An antibody against this site has to cope with mixed chemistry: charged side chains, exposed loop backbone and greasy aromatic rings lie close together, and each calls for a different partner. The target is a gamma-butyrobetaine hydroxylase-like N-terminal domain-containing protein from the Terrabacteria group.

Target sequence: MEVTWEDGARSTYSGEQLRWACPCAECRGEAGIPGRLARVKTLNDAEVRIRDVTLVGQYALQIAFESGHATGIYTFSFLRHLV

Starting antibody Fv: VH: EVKLEESGGGLVQPGGSMKLSCAASGFDYEVPRMDWVRQSPEKGLEWVAEIFHSRKVIAIHYAESVKGRFTVSRDDSKSSVYLQMNSLRAEDTGIYYCSGQNFSYWGQGTLVTVSA VL: QVVLTQSPGIMSASPGEKVTITCSASSSVLKMYWFQQKPGTSPKLWIYSTSKLVSGVPARFRGSGSGTSYSLTISRMEAEDAATYYCQQRLFYPRTFGGGTKLEIK

Structure prediction before any mutation:
């Protein structure tokens, strides 16, 4: 996935990078409940292959993976600060 | 049992520097996100910084009021998160909390007083 | 940034009364989070993802809302519920908290 920002800068994100960075509560965990990725060391091909990218309002992207995981909402601010 | 413990607070003059530490224990799973939050009577609860570190991914965000002056860092070998604070101002005075797992766990806080 | 306005700022309730605390966001957020804080202690996550109770939170607490309007409800006030409650949004940077609602027991 590639993003061109208003200032002309370009960012490139792999499906693996985006899956490990997924901000959703299922992946990260919350309220003392470990996330789905908390104890996982590797991801299979379907978990990292992007199926679809959908714009959410004017502030974020929803990224769906071939595994069926689609609960991640990636704000542009979050994406801009990924390394 | 999960515990977060802040340390390093105290009295410092305006323009000075201070480094806060947060020791984490009791997690038997990866916790990629840690946050610093401060509290004062004037401003209430104010988010300060986030460090997100999961496998190959790193993301760091700062509140605008501290950007350029504060640096958050993480040492996984010591299960610790740090907040380096430079060019301190009176408005930075408050109780500084370390928080983990998207604000699910909080330490007891450490007081930072910036006064001449 | 997203401003969260809590109402009321301070309120008292008798034991057994229904209590409702509101949190209004300046922009639509997807979920709201609630914290309880008692004097001399750190905040505790109380309600997450708008309506889910943290383990150990009494069932008399309820979270609800969507868009810009969210609430925390206590069906029957108890003395131990006296505390300050904060709402938080974490969709946008900076993460922001409401100004708090101080709930006192009569």
């Amino acid at each position: 996935m590639e993003v061109t920002w208003e200032d002309g800068a370009r960012s490139t994100y792999s499906g693996e990078q985006l899956r490990w960075a997924c901000p959703c509560a299922e992946c990260r965990g919350e309220a003392g409940i470990p996330g789905r990725l908390a104890r996982v060391k590797t991801l299979n091909d379907a978990e990292v292959r992007i199926r679809d990218v959908t714009l959410v309002g004017q502030y974020a992207l929803q990224i769906a993976f071939e595994s069926g995981h689609a609960t991640g909402i990636y704000t542009f601010s979050f994406l801009r600060h990924l390394v | 049992e999960v515990k977060l413990e802040e340390s390093g607070g105290g009295l410092v003059q305006p323009g000075g520097s201070m480094k806060l530490s947060c020791a984490a224990s009791g997690f038997d799973y990866e916790v990629p996100r840690m946050d610093w939050v401060r509290q004062s009577p004037e401003k209430g609860l104010e988010w300060v910084a986030e460090i997100f570190h999961s496998r190959k991914v790193i993301a760091i965000h700062y509140a605008e009021s501290v950007k350029g002056r504060f640096t958050v860092s993480r040492d996984d070998s010591k299960s610790s998160v740090y907040l380096q604070m430079n060019s301190l101002r009176a408005e930075d005075t408050g109780i500084y909390y370390c928080s983990g797992q998207n604000f699910s766990y909080w330490g007891q806080g450490t007081l930072v007083t910036v006064s001449a | 940034q997203v401003v969260l306005t809590q109402s009321p700022g301070i309120m008292s309730a008798s034991p057994g009364e229904k209590v409702t605390i509101t949190c209004s966001a300046s922009s639509s957020v997807l979920k709201m989070y609630w914290f309880q804080q008692k004097p001399g202690t750190s905040p505790k996550l109380w309600i997450y993802s708008t309506s889910k109770l943290v383990s150990g939170v009494p069932a008399r607490f309820r979270g609800s809302g969507s868009g810009t309007s969210y609430s925390l409800t206590i069906s029957r006030m108890e003395a131990e519920d006296a505390a300050t409650y904060y709402c938080q949004q974490r969709l946008f940077y900076p993460r922001t908290f409401g100004g708090g609602t101080k709930l006192e027991i009569k």

All structures and binding outcomes here are computer predictions, and none is measured. Antibody residues carry VH or VL, and all others belong to the target. Numbering runs sequentially along each chain, without an antibody scheme.

The first mutant pairs VH Q101A in CDR-H3 with VL L30Y in CDR-L1, and it is predicted to lose affinity relative to the start. One mutation removes an amide, and the other swaps leucine for a larger aromatic. Neither design can be placed reliably on the target, so contacts cannot explain the loss.

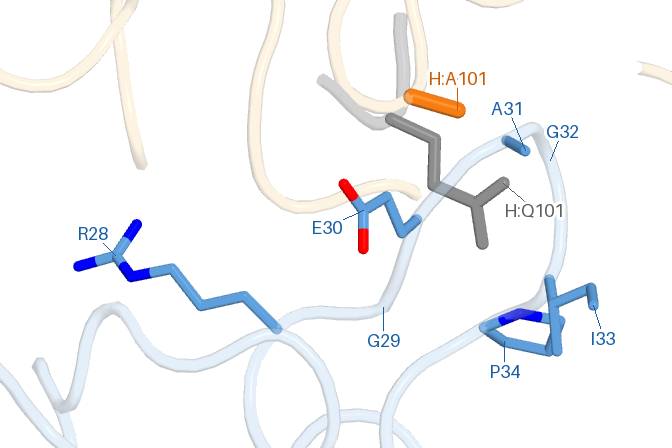
VH Q101A beside target R28 through P34, with the old side chain gray, the new one orange and target residues blue. These views use one predicted model apiece and draw its polar contacts as dashes; only those that persist from model to model count as bonds in the text.

With VH Q101W alone, the complex is expected to form less readily than with the start. Tryptophan offers much more nonpolar surface than glutamine, but the antibody still finds no definite binding position, leaving no contacts to interpret.

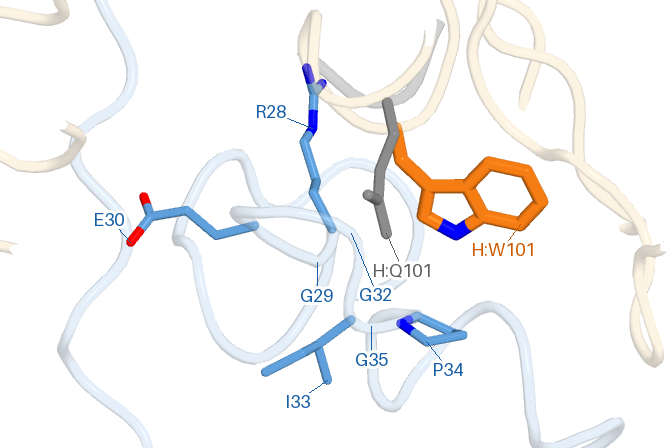
VH Q101W with target R28, G29, E30 and G32 through G35.

Against the start, VH R33Y plus VH N102T is predicted to make a far better binder. A well-defined complex appears, in which VH Y33 of CDR-H1 and VH T102 of CDR-H3 both lie against target R28. Replacing an arginine may remove charge repulsion, and a tyrosine ring is a good partner for a flat guanidinium group. The mutations arrive together, however, so neither can take sole credit. Both are carried forward as the best design so far.

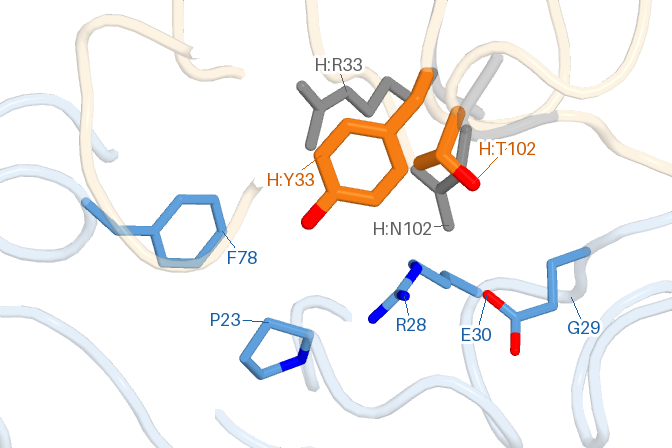
VH R33Y and VH N102T with target P23, R28, G29, E30 and F78.

Introduced into that design, VL S49R and VL L91P produce no net change in predicted binding. In CDR-L2, the serine only grazes target E30, whereas arginine forms a salt bridge with it and reaches A25. In CDR-L3, proline keeps the leucine's contact with target T75 but loses Y59. A gain and a loss may be cancelling, and neither mutation is kept.

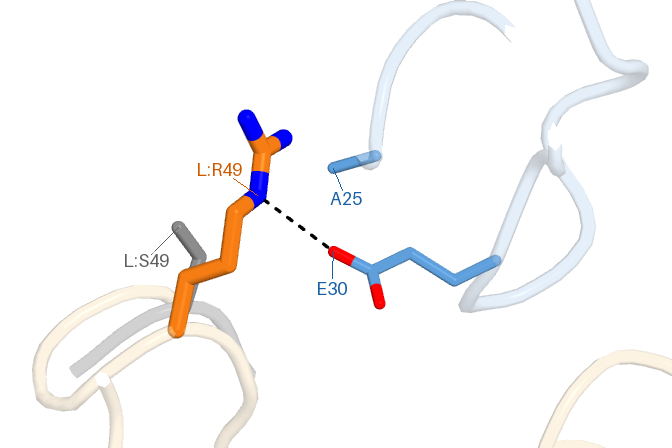
VL S49R with target A25 and E30.

Versus the best design so far, VH A59I is predicted to be much the weaker binder. This CDR-H2 alanine nestles against target F78, H81 and L82, and with isoleucine the complex is no longer well defined. The likely reason is space: a spot that suits a methyl group need not accept a branched side chain, however hydrophobic the surroundings.

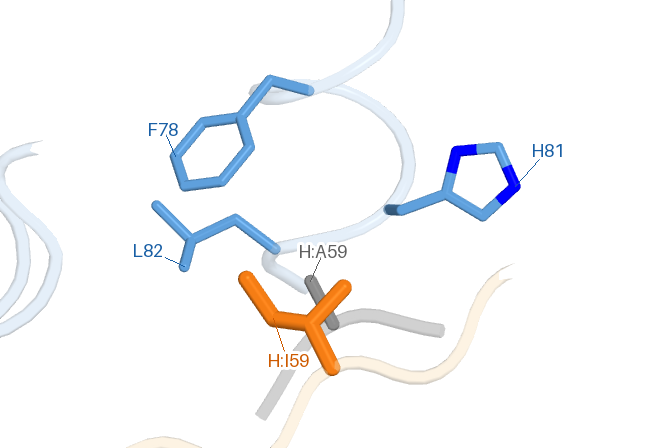
VH A59I with target F78, H81 and L82.

The VL F92W mutant loses predicted affinity. Both the old and new CDR-L3 rings rest on target Y59, so the contacts do not account for the difference. The larger indole may simply fit less comfortably.

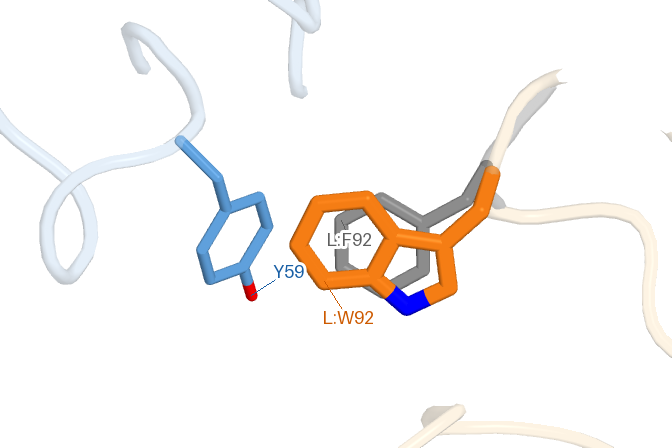
VL F92W with target Y59.

If the antibody takes VH Y105N, its complex is expected to form less readily. The CDR-H3 tyrosine covers target G32, while asparagine finds no lasting partner, and VH Q101 also loses its hydrogen bond to the A31 backbone. Glycine leaves the backbone open to a flat ring, which may help seat the neighbouring contacts.

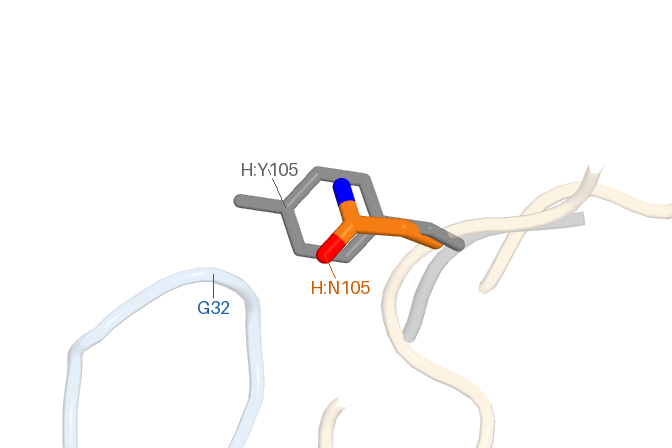
VH Y105N with target G32.

Against the best design so far, VH Y29A is predicted to leave a poorer binder. The CDR-H1 tyrosine spans target P34, A38 and R39, and alanine reaches only A38. Although VH S104 picks up A31, VH E30 loses its backbone hydrogen bond with A38, and VL Y33 loses its bonds to target R28 and E30. The ring probably steadies the interface well beyond its own patch.

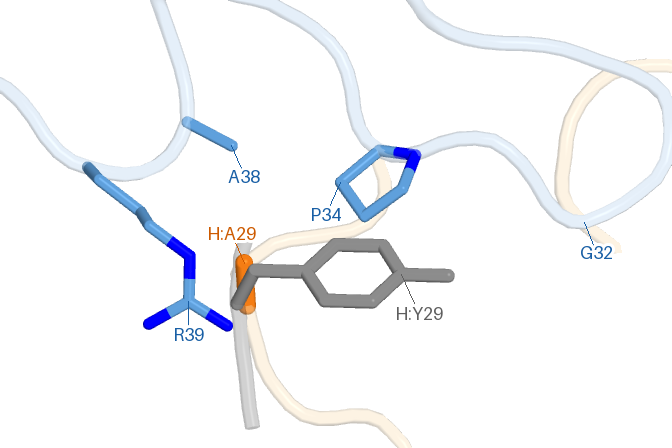
VH Y29A with target G32, P34, A38 and R39.

Introduced together, VH Q101R and the framework mutation VL Y48H produce a large loss in computed binding, with no reliable complex left. The glutamine normally touches target G29 and E30 and hydrogen bonds to the backbone of A31, G32 and I33, while the tyrosine leans on E30 and A31. Arginine may be a poor stand-in for an amide that both donates and accepts hydrogen bonds, but the smaller histidine could also be responsible.

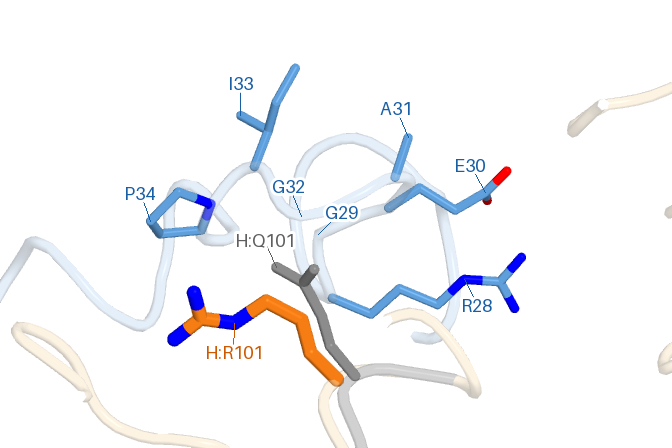
VH Q101R with target R28 through P34.

Versus the best design so far, VL L91Y is modelled as the weaker binder. Leucine bridges target Y59 and T75, while tyrosine keeps Y59 and exchanges T75 for I73. Elsewhere, VH S54 loses a hydrogen bond to the W20 backbone, suggesting that the longer side chain nudges the whole antibody.

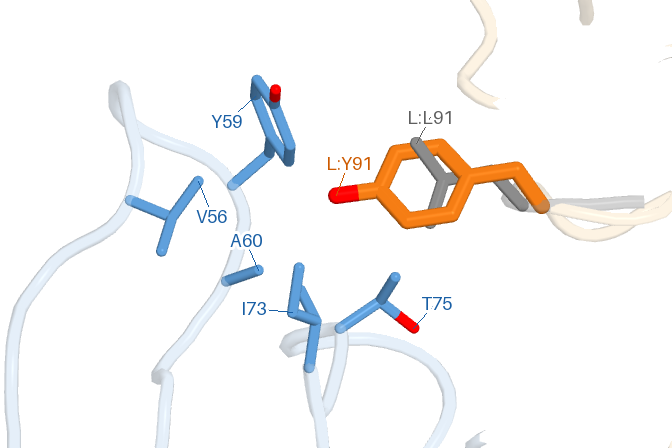
VL L91Y with target V56, Y59, A60, I73 and T75.

The VL Y48F mutant keeps about the same predicted affinity. Phenylalanine sits on target E30 and A31 just as tyrosine does, and VH Q101 adds a contact with G32. The hydroxyl therefore seems dispensable, but with no clear gain the tyrosine stays.

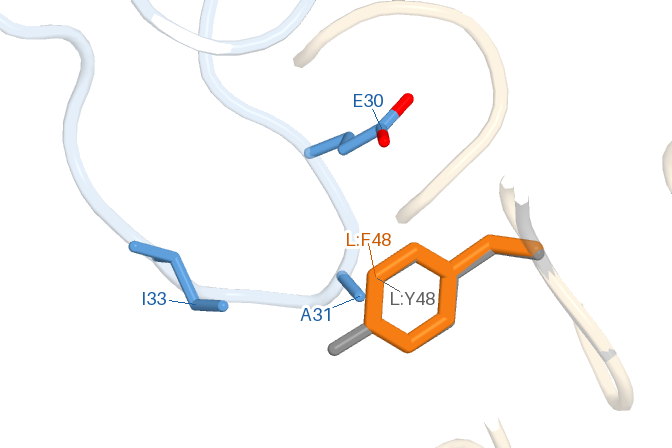
VL Y48F with target E30, A31 and I33.

With VH Y29Q and VH A59F together, the complex is expected to form far less readily, and its geometry becomes uncertain. One mutation removes the ring lying across target P34, A38 and R39, and the other puts a ring where alanine meets F78, H81 and L82. Earlier mutants make both suspect, and their effects cannot be separated here.

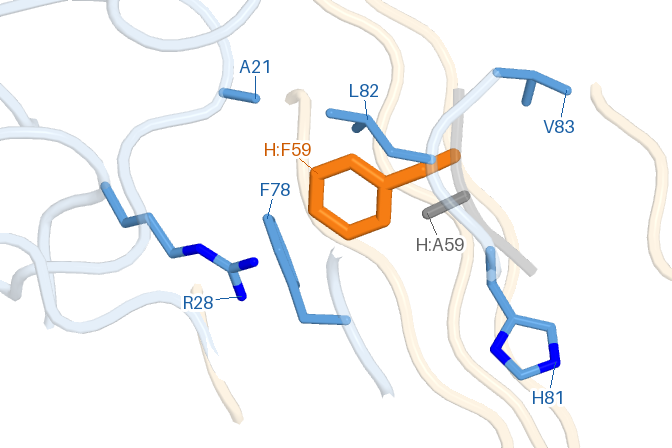
VH A59F with target A21, R28, F78, H81, L82 and V83.

Against the best design so far, VH I58T is predicted to give a better binder. This CDR-H2 position makes a backbone-to-backbone hydrogen bond with target V83 with either side chain. The new contact lies nearby, where VH F52 reaches L82. Threonine is branched like isoleucine but smaller and more polar, and it may let the loop settle better, though the contacts only hint at this. The mutation is carried forward.

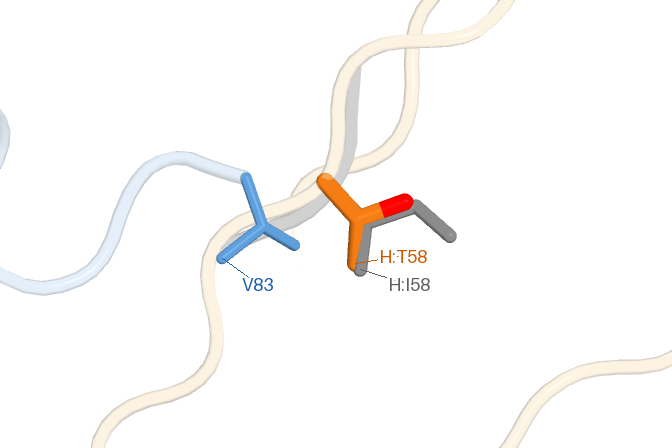
VH I58T with target V83.

Introduced into this updated design, VL R90Q produces a gain in predicted binding. The CDR-L3 arginine forms a salt bridge with target E30, but it also sits close to the positive R28. Neutral glutamine gives up the bridge and instead rests against R28 and hydrogen bonds to it. Target E30 gains a contact from VL Y33 and a hydrogen bond from VL S49. Trading repulsion for a hydrogen bond apparently outweighs the lost bridge, even though VL R95 now lies near R28. This mutation is kept too.

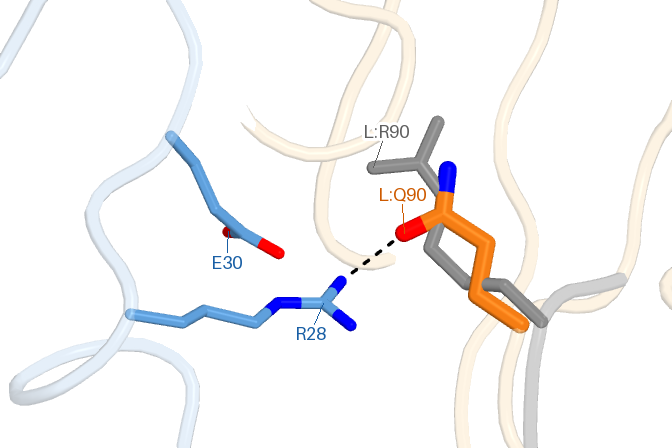
VL R90Q with target R28 and E30.

Versus the best design so far, the mutant with VH D28E and VH Y105K is predicted to bind far more weakly. In CDR-H1, glutamate preserves the aspartate's charge but not its salt bridge with target R39, and in CDR-H3 lysine loses the tyrosine's hold on G32. VH Y29 also slips off R39, and VH E30 off A38. New contacts from VH S104 to A31 and G32 evidently do not compensate, and either mutation or both could be to blame.

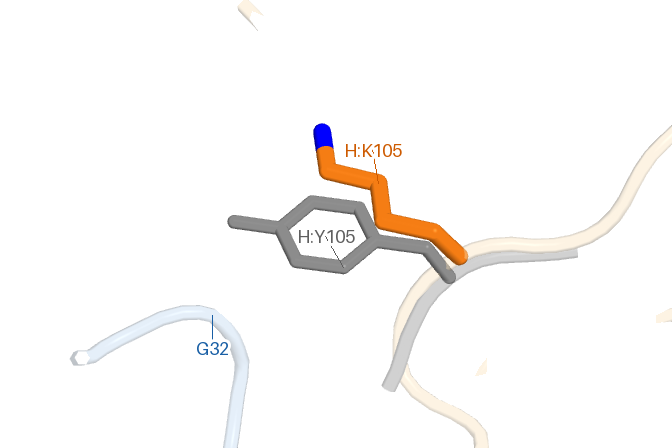
VH Y105K with target G32.

The VH T102E mutant suffers a large loss of predicted affinity. An acid beside target R28 looks attractive on paper, yet glutamate merely lies against it, as threonine does, without a salt bridge. CDR-H3 gains contacts with R28 and G32, while VH E30 loses its packing against A38, VH A59 loses H81, and VH H61 loses a hydrogen bond to S77. Accommodating the longer side chain may pull the antibody away elsewhere.

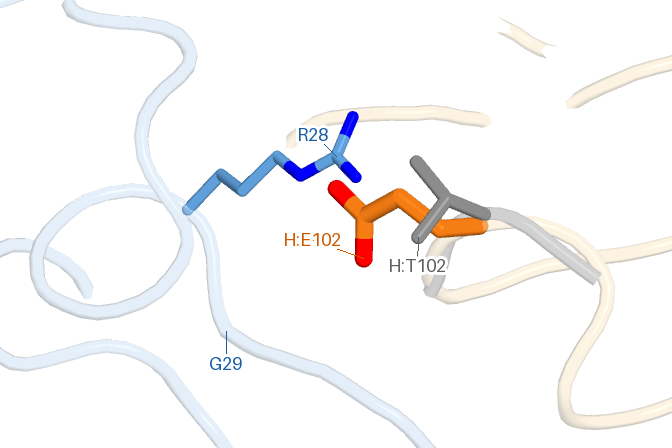
VH T102E with target R28 and G29.

If VH A59I is made again, now alongside VH T58 and VL Q90, the complex is expected to form far less readily. This time it stays defined, and isoleucine touches the same target F78, H81 and L82 as alanine. Its neighbours give way: VH F52 leaves F78, VH V57 leaves Q17, and VH T58 loses its backbone bond with V83. VH Y29 gains a bond to the G32 backbone and VL F92 reaches T75, but the pattern suggests that extra bulk levers CDR-H2 off the target.

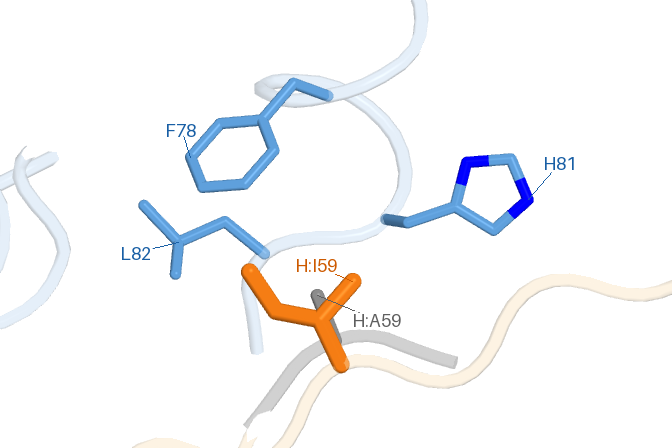
VH A59I beside target F78, H81 and L82.

Against the best design so far, VH Y105Q is predicted to leave a poorer binder. Like asparagine and lysine, glutamine fails to hold target G32. The loop rearranges, with VH Q101 losing G29, E30 and its bond to the A31 backbone while gaining a contact with G32. VH T102 bonds to the G29 backbone and VH S104 touches A31, but these seem a poor exchange for the ring.

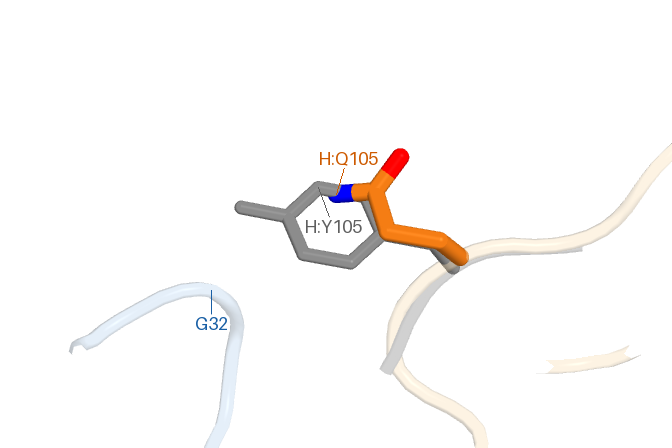
VH Y105Q with target G32.

The best design overall carries VH R33Y, VH I58T, VH N102T and VL R90Q. It has a well-defined modelled interface and is predicted to bind far better than the start.

Final sequence: VH: EVKLEESGGGLVQPGGSMKLSCAASGFDYEVPYMDWVRQSPEKGLEWVAEIFHSRKVTAIHYAESVKGRFTVSRDDSKSSVYLQMNSLRAEDTGIYYCSGQTFSYWGQGTLVTVSA VL: QVVLTQSPGIMSASPGEKVTITCSASSSVLKMYWFQQKPGTSPKLWIYSTSKLVSGVPARFRGSGSGTSYSLTISRMEAEDAATYYCQQQLFYPRTFGGGTKLEIK

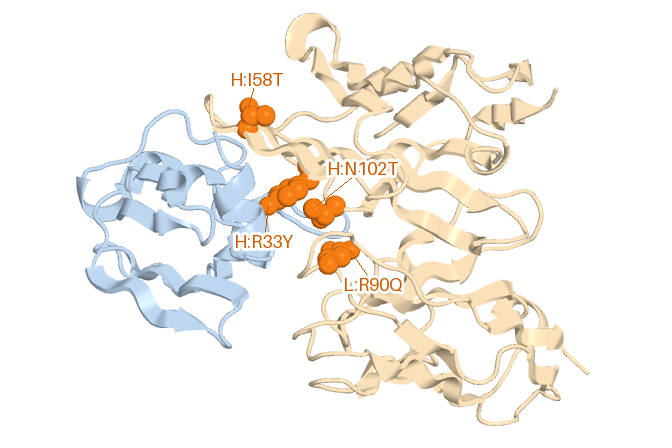
The whole final complex, with the target pale blue, the antibody pale orange and the side chains that differ from the start as orange spheres.

For this target, the predictions favor neutral partners around R28: an aromatic at VH 33 together with threonine at VH 102, and a hydrogen-bonding amide at VL 90. Along the target loop from G29 to R39, they favor glutamine at VH 101 to bond with the backbone, tyrosines at VH 29 and VH 105, and either tyrosine or phenylalanine at VL 48, with VH D28 supplying a salt bridge to R39. Near target F78 through V83, they favor a small alanine at VH 59 beside threonine at VH 58, while VL L91 and VL F92 suit target Y59.

They disfavor added bulk at VH 59, VL 91 or VL 92, and losing the rings at VH 29 or VH 105. Charge near target R28 also needs care, since both arginine at VL 90 and glutamate at VH 102 are predicted to fare worse than the neutral residues at those positions.